# Substitutions in a minibinder against a Bacteroidota response regulator

Our target was a DNA-binding response regulator from Bacteroidota.

Target sequence: MSLRILIVEDEILIAETIKLYLEEQDYQVLDICISYEEAVESFHRERPDLVILDIRLYGPKSGIDFANFLQEQSEKTAFIYLTSQHDRRIFDLALETTPYGYLAKPIQKESLWTTVETAYRLFHEGSPPTITFTLFDGQKKHKVNEREIVCVKSEHVYSNVQLIDGRQIVTRKPLSQFLQQIQSKLLFRCHRSFIINTLYVNDWDNNSVTMVNGEIVPVSRSKRDILGKMLGGLE

Starting minibinder: DEDEMLEKVLEIAKELGLKDVLIKTVEGKNRVYFVVFDLDRKRALIVAFKDGKLEEYYFYRDGKRRYVKGPVVQ

The two are predicted to dock like this:
């Protein structure tokens, strides 16, 4: 039986890409909506099993407004957020709506498929998910959540994961794959060799950030504007 | 017992040719899902446990339908 999915995303090329990826695995895309109003109309018509929902939409109402709409229905519907959003205030509001997953843009096929599948199945259990990660340093297993990570530093084919408790975990995974597999809303690749957790930035300027553990992390030119928006939104 | 589940997950991943040092765990009330990624080979694996017992797994490959296998013989 095909999972029936509604896509709510105002960037049409992104929505069509998601549709293509989902249809590769015989998931059924019922509709693509660009606004809250279209989403409400389509929801009543199509009655999806799961909604893929961007926080920003065309028009005055947001994806968070639609998530609240879903929460108000007598029959609950599973949803996952799409995010390119780096503004933590908006993200904190999203957390209050109990999504069953998150996907960071740009969308990676395997992350999309696995997130959709697990979200739908856990929703049918009626319990919100708890998400953790197991990292291997060759011999030992480390169970961590996204709020324990301070930053990640590239060291050739390995990533050095620096935790808030002072531990460092060296795992065989490039930064790009690490970021794609974790799908954290807190982690930002500010430089080709570094991922930071924006929760733990202590100080910053145009060229670098200092993390709470003392690590000084460079910021690539192309990332300065985005990072300034993320960090400036906190002050 | 999470260690036992992880050992089974790693066994299945190895059998399917996945090499990934990061596993995402998505835990609900009665079920736990372990997600293993091997992005170099464009593969992903979900292993589902119900009440600590292997229930089934889903194997994803780029350009091919997902493969579902339950514990027929262990």
């Amino acid at each position: 039986m095909s999972l029936r999915i509604l896509i709510v995303e105002d960037e049409i090329l992104i929505a069509e890409t998601i549709k293509l990826y989902l249809e590769e695995q015989d998931y059924q895309v019922l509709d693509i909506c660009i606004s809250y109003e279209e989403a409400v109309e389509s929801f009543h018509r199509e009655r999806p099993d799961l909604v893929i929902l961007d926080i920003r939409l065309y028009g005055p109402k947001s994806g968070i407004d639609f998530a609240n709409f879903l929460q108000e229905q007598s029959e609950k519907t599973a949803f996952i957020y799409l995010t390119s959003q780096h503004d933590r205030r908006i993200f904190d509001l999203a957390l209050e709506t109990t999504p069953y997953g998150y996907l960071a843009k740009p969308i990676q096929k395997e992350s999309l498929w696995t997130t959709v599948e697990t979200a739908y199945r856990l929703f049918h259990e009626g319990s919100p998910p708890t998400i953790t990660f197991t990292l291997f340093d060759g011999q030992k297993k480390h169970k961590v959540n996204e709020r324990e990570i301070v930053c990640v530093k590239s060291e050739h084919v390995y990533s050095n994961v620096q935790l808030i408790d002072g531990r460092q975990i060296v795992t065989r995974k490039p930064l790009s794959q690490f970021l794609q597999q974790i799908q954290s809303k807190l982690l930002f690749r500010c430089h080709r060799s570094f991922i930071i957790n924006t929760l733990y930035v202590n100080d910053w300027d145009n060229n670098s950030v200092t993390m709470v553990n003392g690590e000084i992390v460079p910021v690539s030119r192309s990332k300065r504007d985005i990072l300034g928006k993320m960090l400036g939104g906190l002050e | 017992d999470e260690d036992e589940m992880l050992e089974k997950v790693l066994e299945i991943a190895k059998e399917l040719g996945l090499k990934d040092v990061l596993i995402k765990t998505v835990e609900g009330k009665n079920r736990v899902y372990f997600v293993v990624f091997d992005l170099d080979r464009k593969r992903a694996l979900i292993v589902a446990f119900k009440d600590g017992k292997l229930e089934e797994y889903y194997f994803y490959r780029d350009g091919k339908r997902r493969y579902v296998k339950g514990p027929v013989v262990q």

Nothing was measured in a lab: every structure and every outcome came from computational prediction.

## Round 1: Tyr58Ile

There was reason to expect that Tyr58Ile made binding stronger. On the binder's fourth strand, tyrosine had packed and hydrogen-bonded against target Arg121; isoleucine leaned on target Glu117 instead. A compact, branched side chain may have fitted that helix better, and isoleucine has a strong preference for strands. This became the running best.

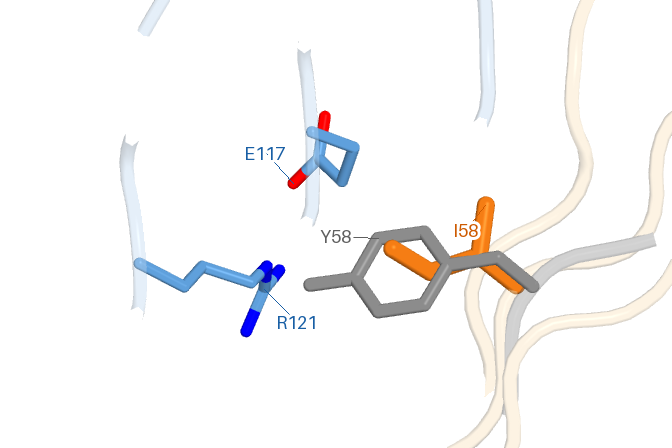
Tyr58Ile beside target Glu117 and Arg121, with the old side chain gray, the new one orange and target residues blue. The close-ups each come from a single predicted structure, whose polar contacts are dashed; a bond that most other predictions lack is treated as absent in the text.

## Round 2: Lys24Met

The Lys24Met variant, set against the running best, was a far weaker predicted binder. Like lysine, methionine on the first strand packed against target Ile131 and Phe133, and it also reached Gln183. That hardly explained such a drop, though lysine's charge may have mattered. Lysine stayed.

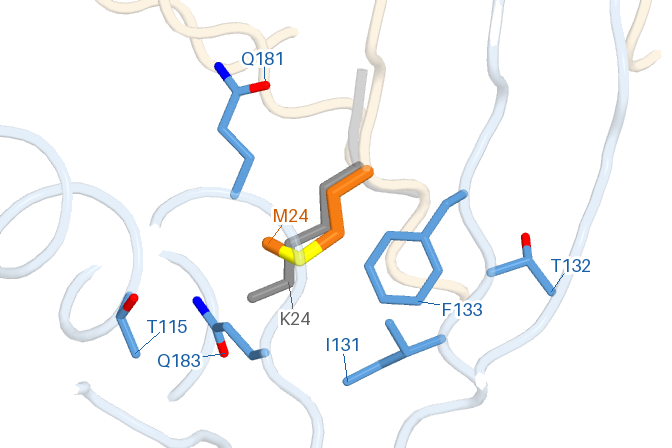
Lys24Met near target Ile131, Phe133 and Gln183.

## Round 3: Arg31Leu

The computed binding call for Arg31Leu was no change. This second-strand position gave up its salt bridge to target Glu125, kept its packing and backbone hydrogen bond there, and added target Leu122. Perhaps the hydrophobic contact paid for the lost charge pair. We kept arginine.

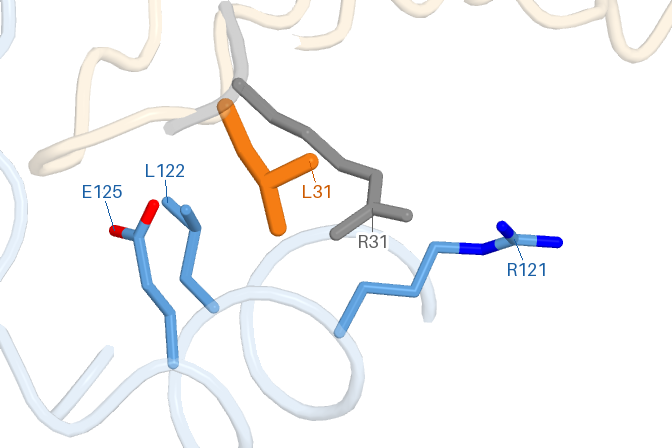
Arg31Leu with target Leu122 and Glu125.

## Round 4: Thr25Ile

Next came Thr25Ile, whose modelled binding was on par with that of the running best. Both residues paired with target Thr132 through the backbone, which presumably left the side chain some freedom. Nearby, binder Asp20 switched partners and Val21 gained a backbone hydrogen bond to target Phe136. Threonine remained.

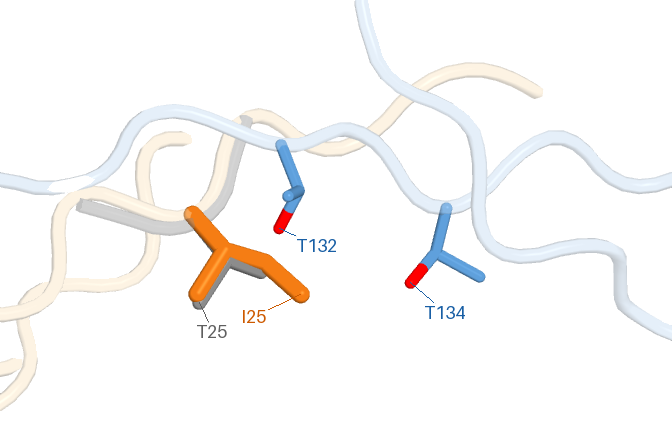
Thr25Ile alongside target Thr132 and Thr134.

## Round 5: Glu15Lys

Let's talk about Glu15Lys. It was predicted to help binding, although neither residue at this first-helix position steadily touched the target. Binder Asp20 formed a salt bridge with target Lys173, and Val21 paired with target Phe136. But we saw those same shifts in round 4 without benefit, so the contacts left the gain unexplained. The lysine was carried forward.

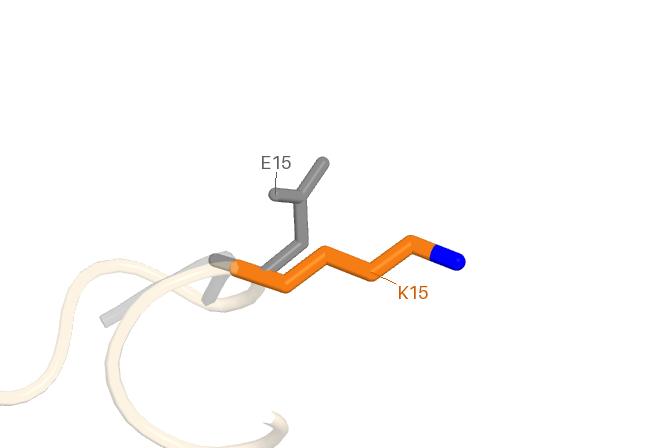
Glu15Lys, with no target residue close enough to draw.

## Round 6: Asn30Asp

We could expect binding with Asn30Asp to be neither stronger nor weaker. This loop residue held target Glu125 through a backbone hydrogen bond, which survived. That probably explained why a new negative charge was tolerated so near a glutamate. The running best stood.

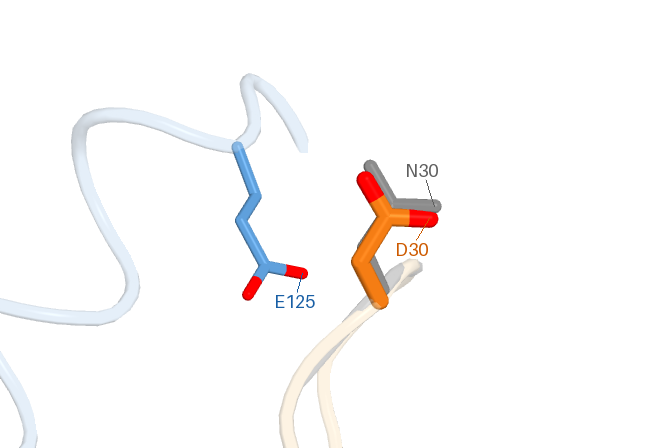
Asn30Asp next to target Glu125.

## Round 7: Lys42Pro

Compared with the running best, the Lys42Pro variant was a weaker binder in the prediction. Lysine, on the third strand, had only grazed target Glu110; proline brushed both Glu110 and Trp113, while binder Leu39 lost its contact with Glu110. Proline restricts the backbone and lacks an amide hydrogen, so it may have distorted the strand. It was dropped.

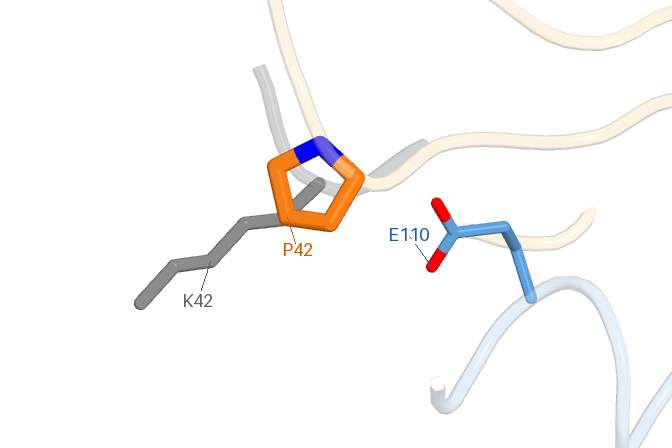
Lys42Pro near target Glu110.

## Round 8: Ile23Val

The predicted call for Ile23Val was a loss. Valine preserved the first strand's backbone pairing with target Thr134 and still touched Phe136, but binder Val21 lost its backbone bond to Phe136. One carbon fewer may have meant a looser seat against that ring. Isoleucine stayed.

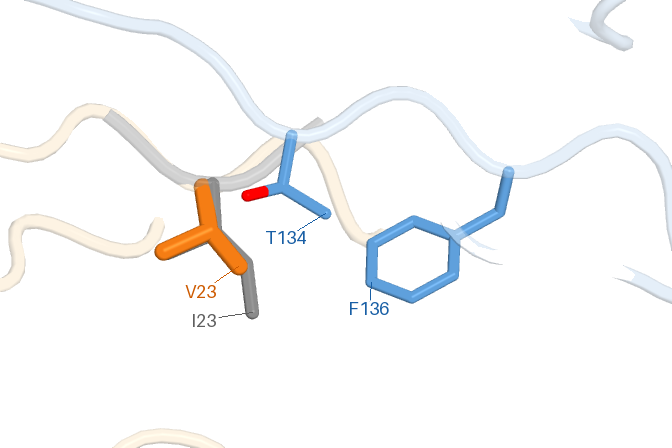
Ile23Val against target Thr134 and Phe136.

## Round 9: Ile23Ser

For Ile23Ser, computed binding was weaker than that of the running best. The backbone still paired with target Thr134, but both this side chain and binder Leu10 lost contact with target Phe136. Taken with valine, that suggested the position needed enough hydrophobic bulk to cover the ring. Serine was discarded.

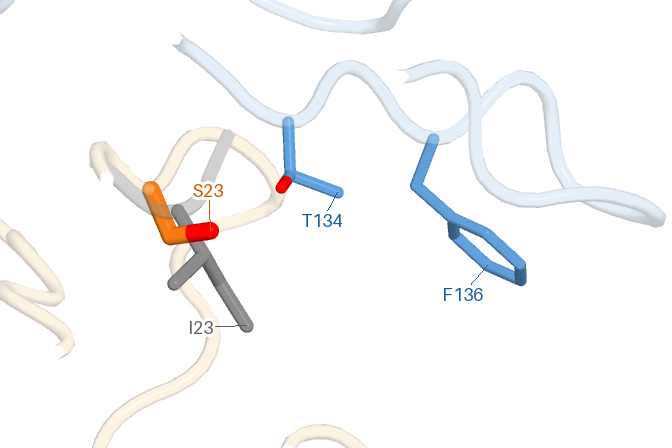
Ile23Ser facing target Thr134 and Phe136.

## Round 10: Lys24Met

Let's turn to Lys24Met, now in the design carrying Lys15. It was predicted to hurt binding badly. Packing on target Ile131 and Phe133 persisted, while binder Asp20 lost its salt bridge to target Lys173 and its hydrogen bond to Gln181. The local contacts again offered little explanation, and lysine remained.

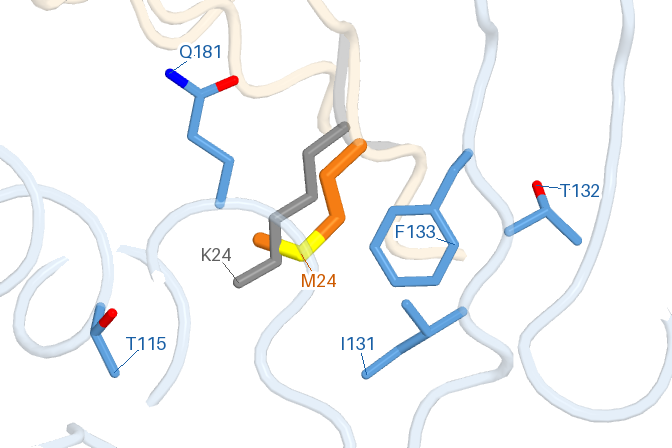
Lys24Met with target Ile131, Phe133 and Gln181.

## Round 11: Phe37Tyr

There was reason to expect weaker binding from Phe37Tyr. The second-strand ring still packed against target Glu110, Ser111, Thr114 and Gln181, and even gained a hydrogen bond to Thr114, though binder Leu39 let go of Gln181. Taking a hydroxyl out of water may have cost more than that bond returned. We kept phenylalanine.

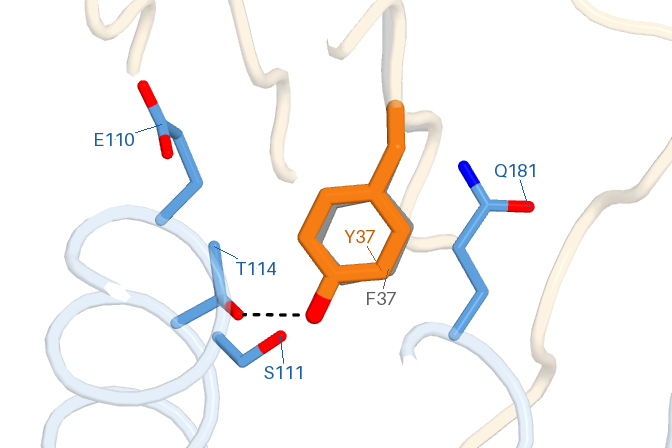
Phe37Tyr among target Glu110, Ser111, Thr114 and Gln181.

## Round 12: Arg31Leu/Tyr33Phe

The Arg31Leu/Tyr33Phe variant was a stronger predicted binder than the running best. Leucine again traded the salt bridge with target Glu125 for packing on Leu122. Phenylalanine kept tyrosine's contacts with target Thr118, Arg121 and Leu122. Together they plausibly gave Leu122 a more hydrophobic cover. Arg31Leu alone had been neutral in an earlier design, but Tyr33Phe was never tried alone, so the credit went to the pair. Both were carried forward.

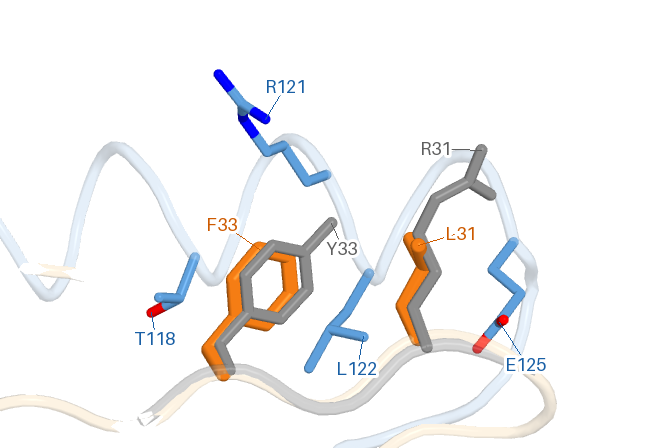
Arg31Leu/Tyr33Phe over target Thr118, Arg121, Leu122 and Glu125.

## Round 13: Ile23Val

On this new running best, the computed call for Ile23Val was a loss. Valine retained the contacts with target Thr134 and Phe136, while binder Asp20 moved from target Lys173 to Arg172. The repeat supported the idea that isoleucine's extra bulk mattered, and isoleucine stayed.

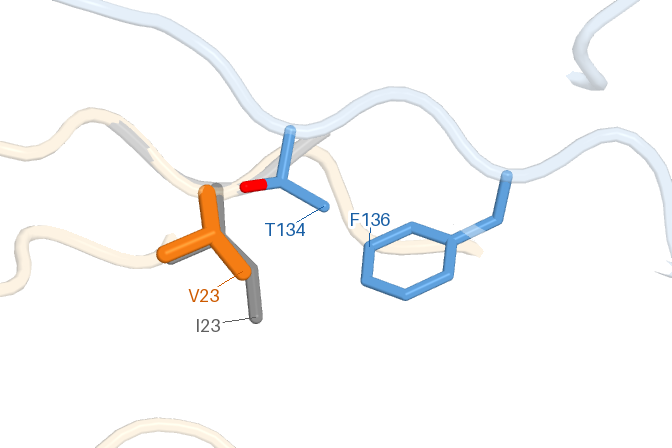
Ile23Val beside target Thr134 and Phe136.

## Round 14: Lys24Met

Then came Lys24Met, with modelled binding weaker than that of the running best, though the drop was smaller than before. Methionine still touched target Ile131 and Phe133, but binder Asp20 lost its salt bridge and Val21 its backbone pairing. Lysine, which we kept, apparently supplied something beyond packing.

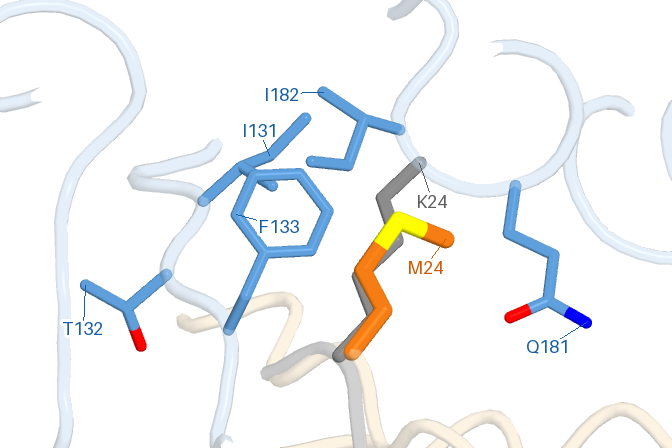
Lys24Met near target Ile131, Phe133, Gln181 and Ile182.

## Round 15: Glu27Asp

Let's consider Glu27Asp. It was predicted to hurt binding. At the end of the first strand, aspartate kept the backbone pairing with target Thr130 and added packing there. Farther away, binder Val21 lost its pairing with target Phe136, and Asp3 and Leu6 released target Lys141. Aspartate is a poorer strand former and may have unsettled the alignment. Glutamate remained.

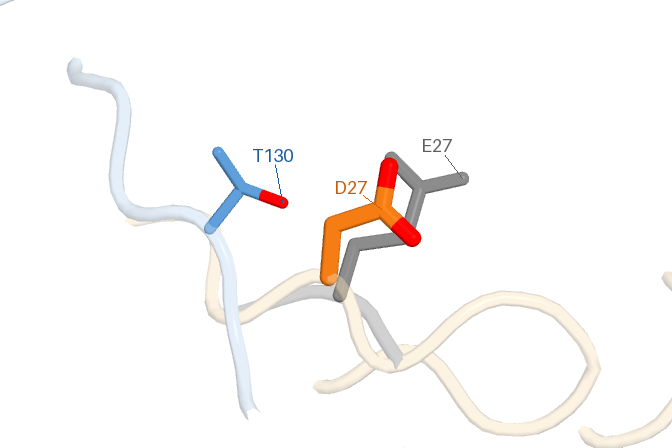
Glu27Asp alongside target Thr130.

## Round 16: Glu4Lys/Leu22Asn

We had grounds to expect that Glu4Lys/Leu22Asn weakened binding. Position 4, in the first helix, had no steady target contact either way. On the first strand, Leu22 had nestled among target Leu135, Lys173, Phe178 and Ile182. Asparagine lost the last two, instead hydrogen-bonding to Thr171 and the Phe136 backbone. A polar group in a largely hydrophobic pocket seemed the likelier cause, but the substitutions were not separated. Neither was kept.

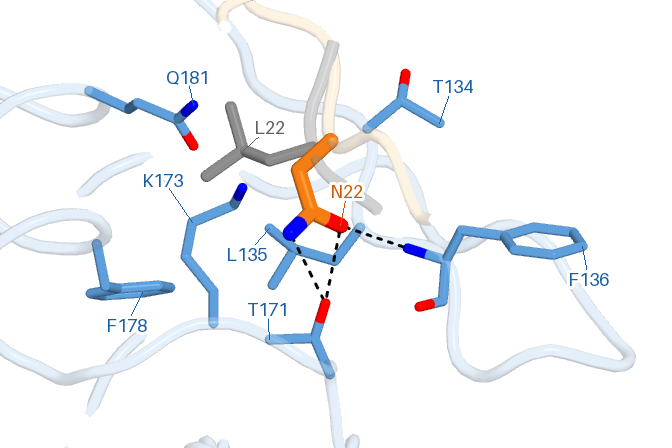
Leu22Asn among target Leu135, Phe136, Thr171, Lys173 and Phe178.

## Round 17: Arg65Lys

The Arg65Lys variant came out as an equivalent binder in the prediction. This loop position kept its packing and salt bridge with target Asp26, and added a hydrogen bond to the backbone of target Glu24. Either positive side chain seemed to serve, and arginine stayed.

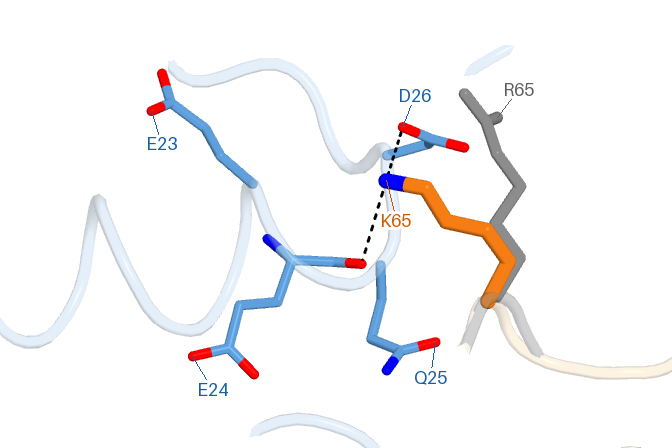
Arg65Lys near target Glu24 and Asp26.

## Round 18: Leu10Tyr

The predicted binding call for Leu10Tyr was a loss. From the first helix, leucine had packed on target Phe136; tyrosine touched Lys141 instead. Binder Ile23 also lost Phe136, and Asp3 and Leu6 lost Lys141. The larger ring probably crowded this cluster, and it was set aside.

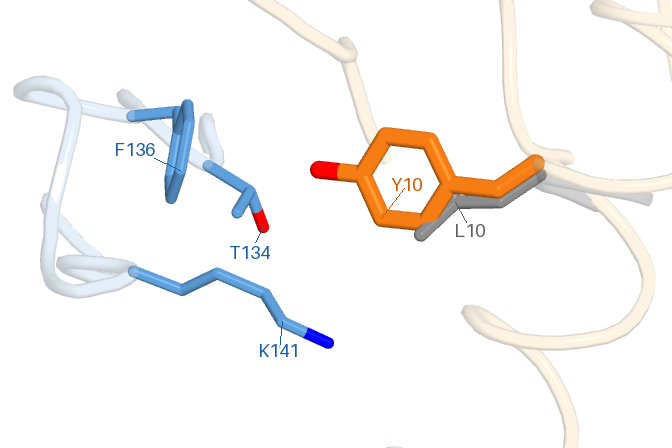
Leu10Tyr with target Phe136 and Lys141.

## The resulting design

The overall best came from round 12 and carried Glu15Lys/Arg31Leu/Tyr33Phe/Tyr58Ile. Its predicted binding was far stronger than that of the start, and its interface was modelled with confidence.

Final sequence: DEDEMLEKVLEIAKKLGLKDVLIKTVEGKNLVFFVVFDLDRKRALIVAFKDGKLEEYIFYRDGKRRYVKGPVVQ

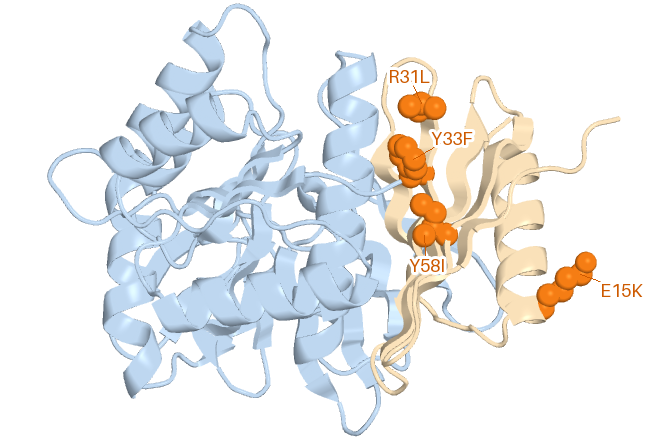
The final complex, with the target pale blue, the binder pale orange and the side chains that differ from the start as orange spheres.

## What this target wants

So what did the predictions favor? First, a binder strand whose backbone paired at positions 21, 23, 25 and 27 with target Phe136, Thr134, Thr132 and Thr130. Around it, they favored Leu10 and Ile23 against target Phe136, Leu22 in the pocket by target Phe178, Lys24 over target Ile131 and Phe133, and glutamate at 27.

Second, they favored nonpolar side chains along the target helix from Glu110 to Glu125: the binder's Leu31 and Phe33 together, Phe37 and Ile58. Salt bridges lined the rim, including binder Asp20 to target Lys173 and a positive residue at 65 to target Asp26. Lysine at binder position 15 was preferred without an evident contact.

They disfavored smaller residues at binder position 23, methionine at 24, aspartate at 27, tyrosine at 10 or 37, proline at 42 and, less certainly, asparagine at 22. Across these rounds, preserving hydrophobic fit was a better guide to predicted binding than adding a hydrogen bond.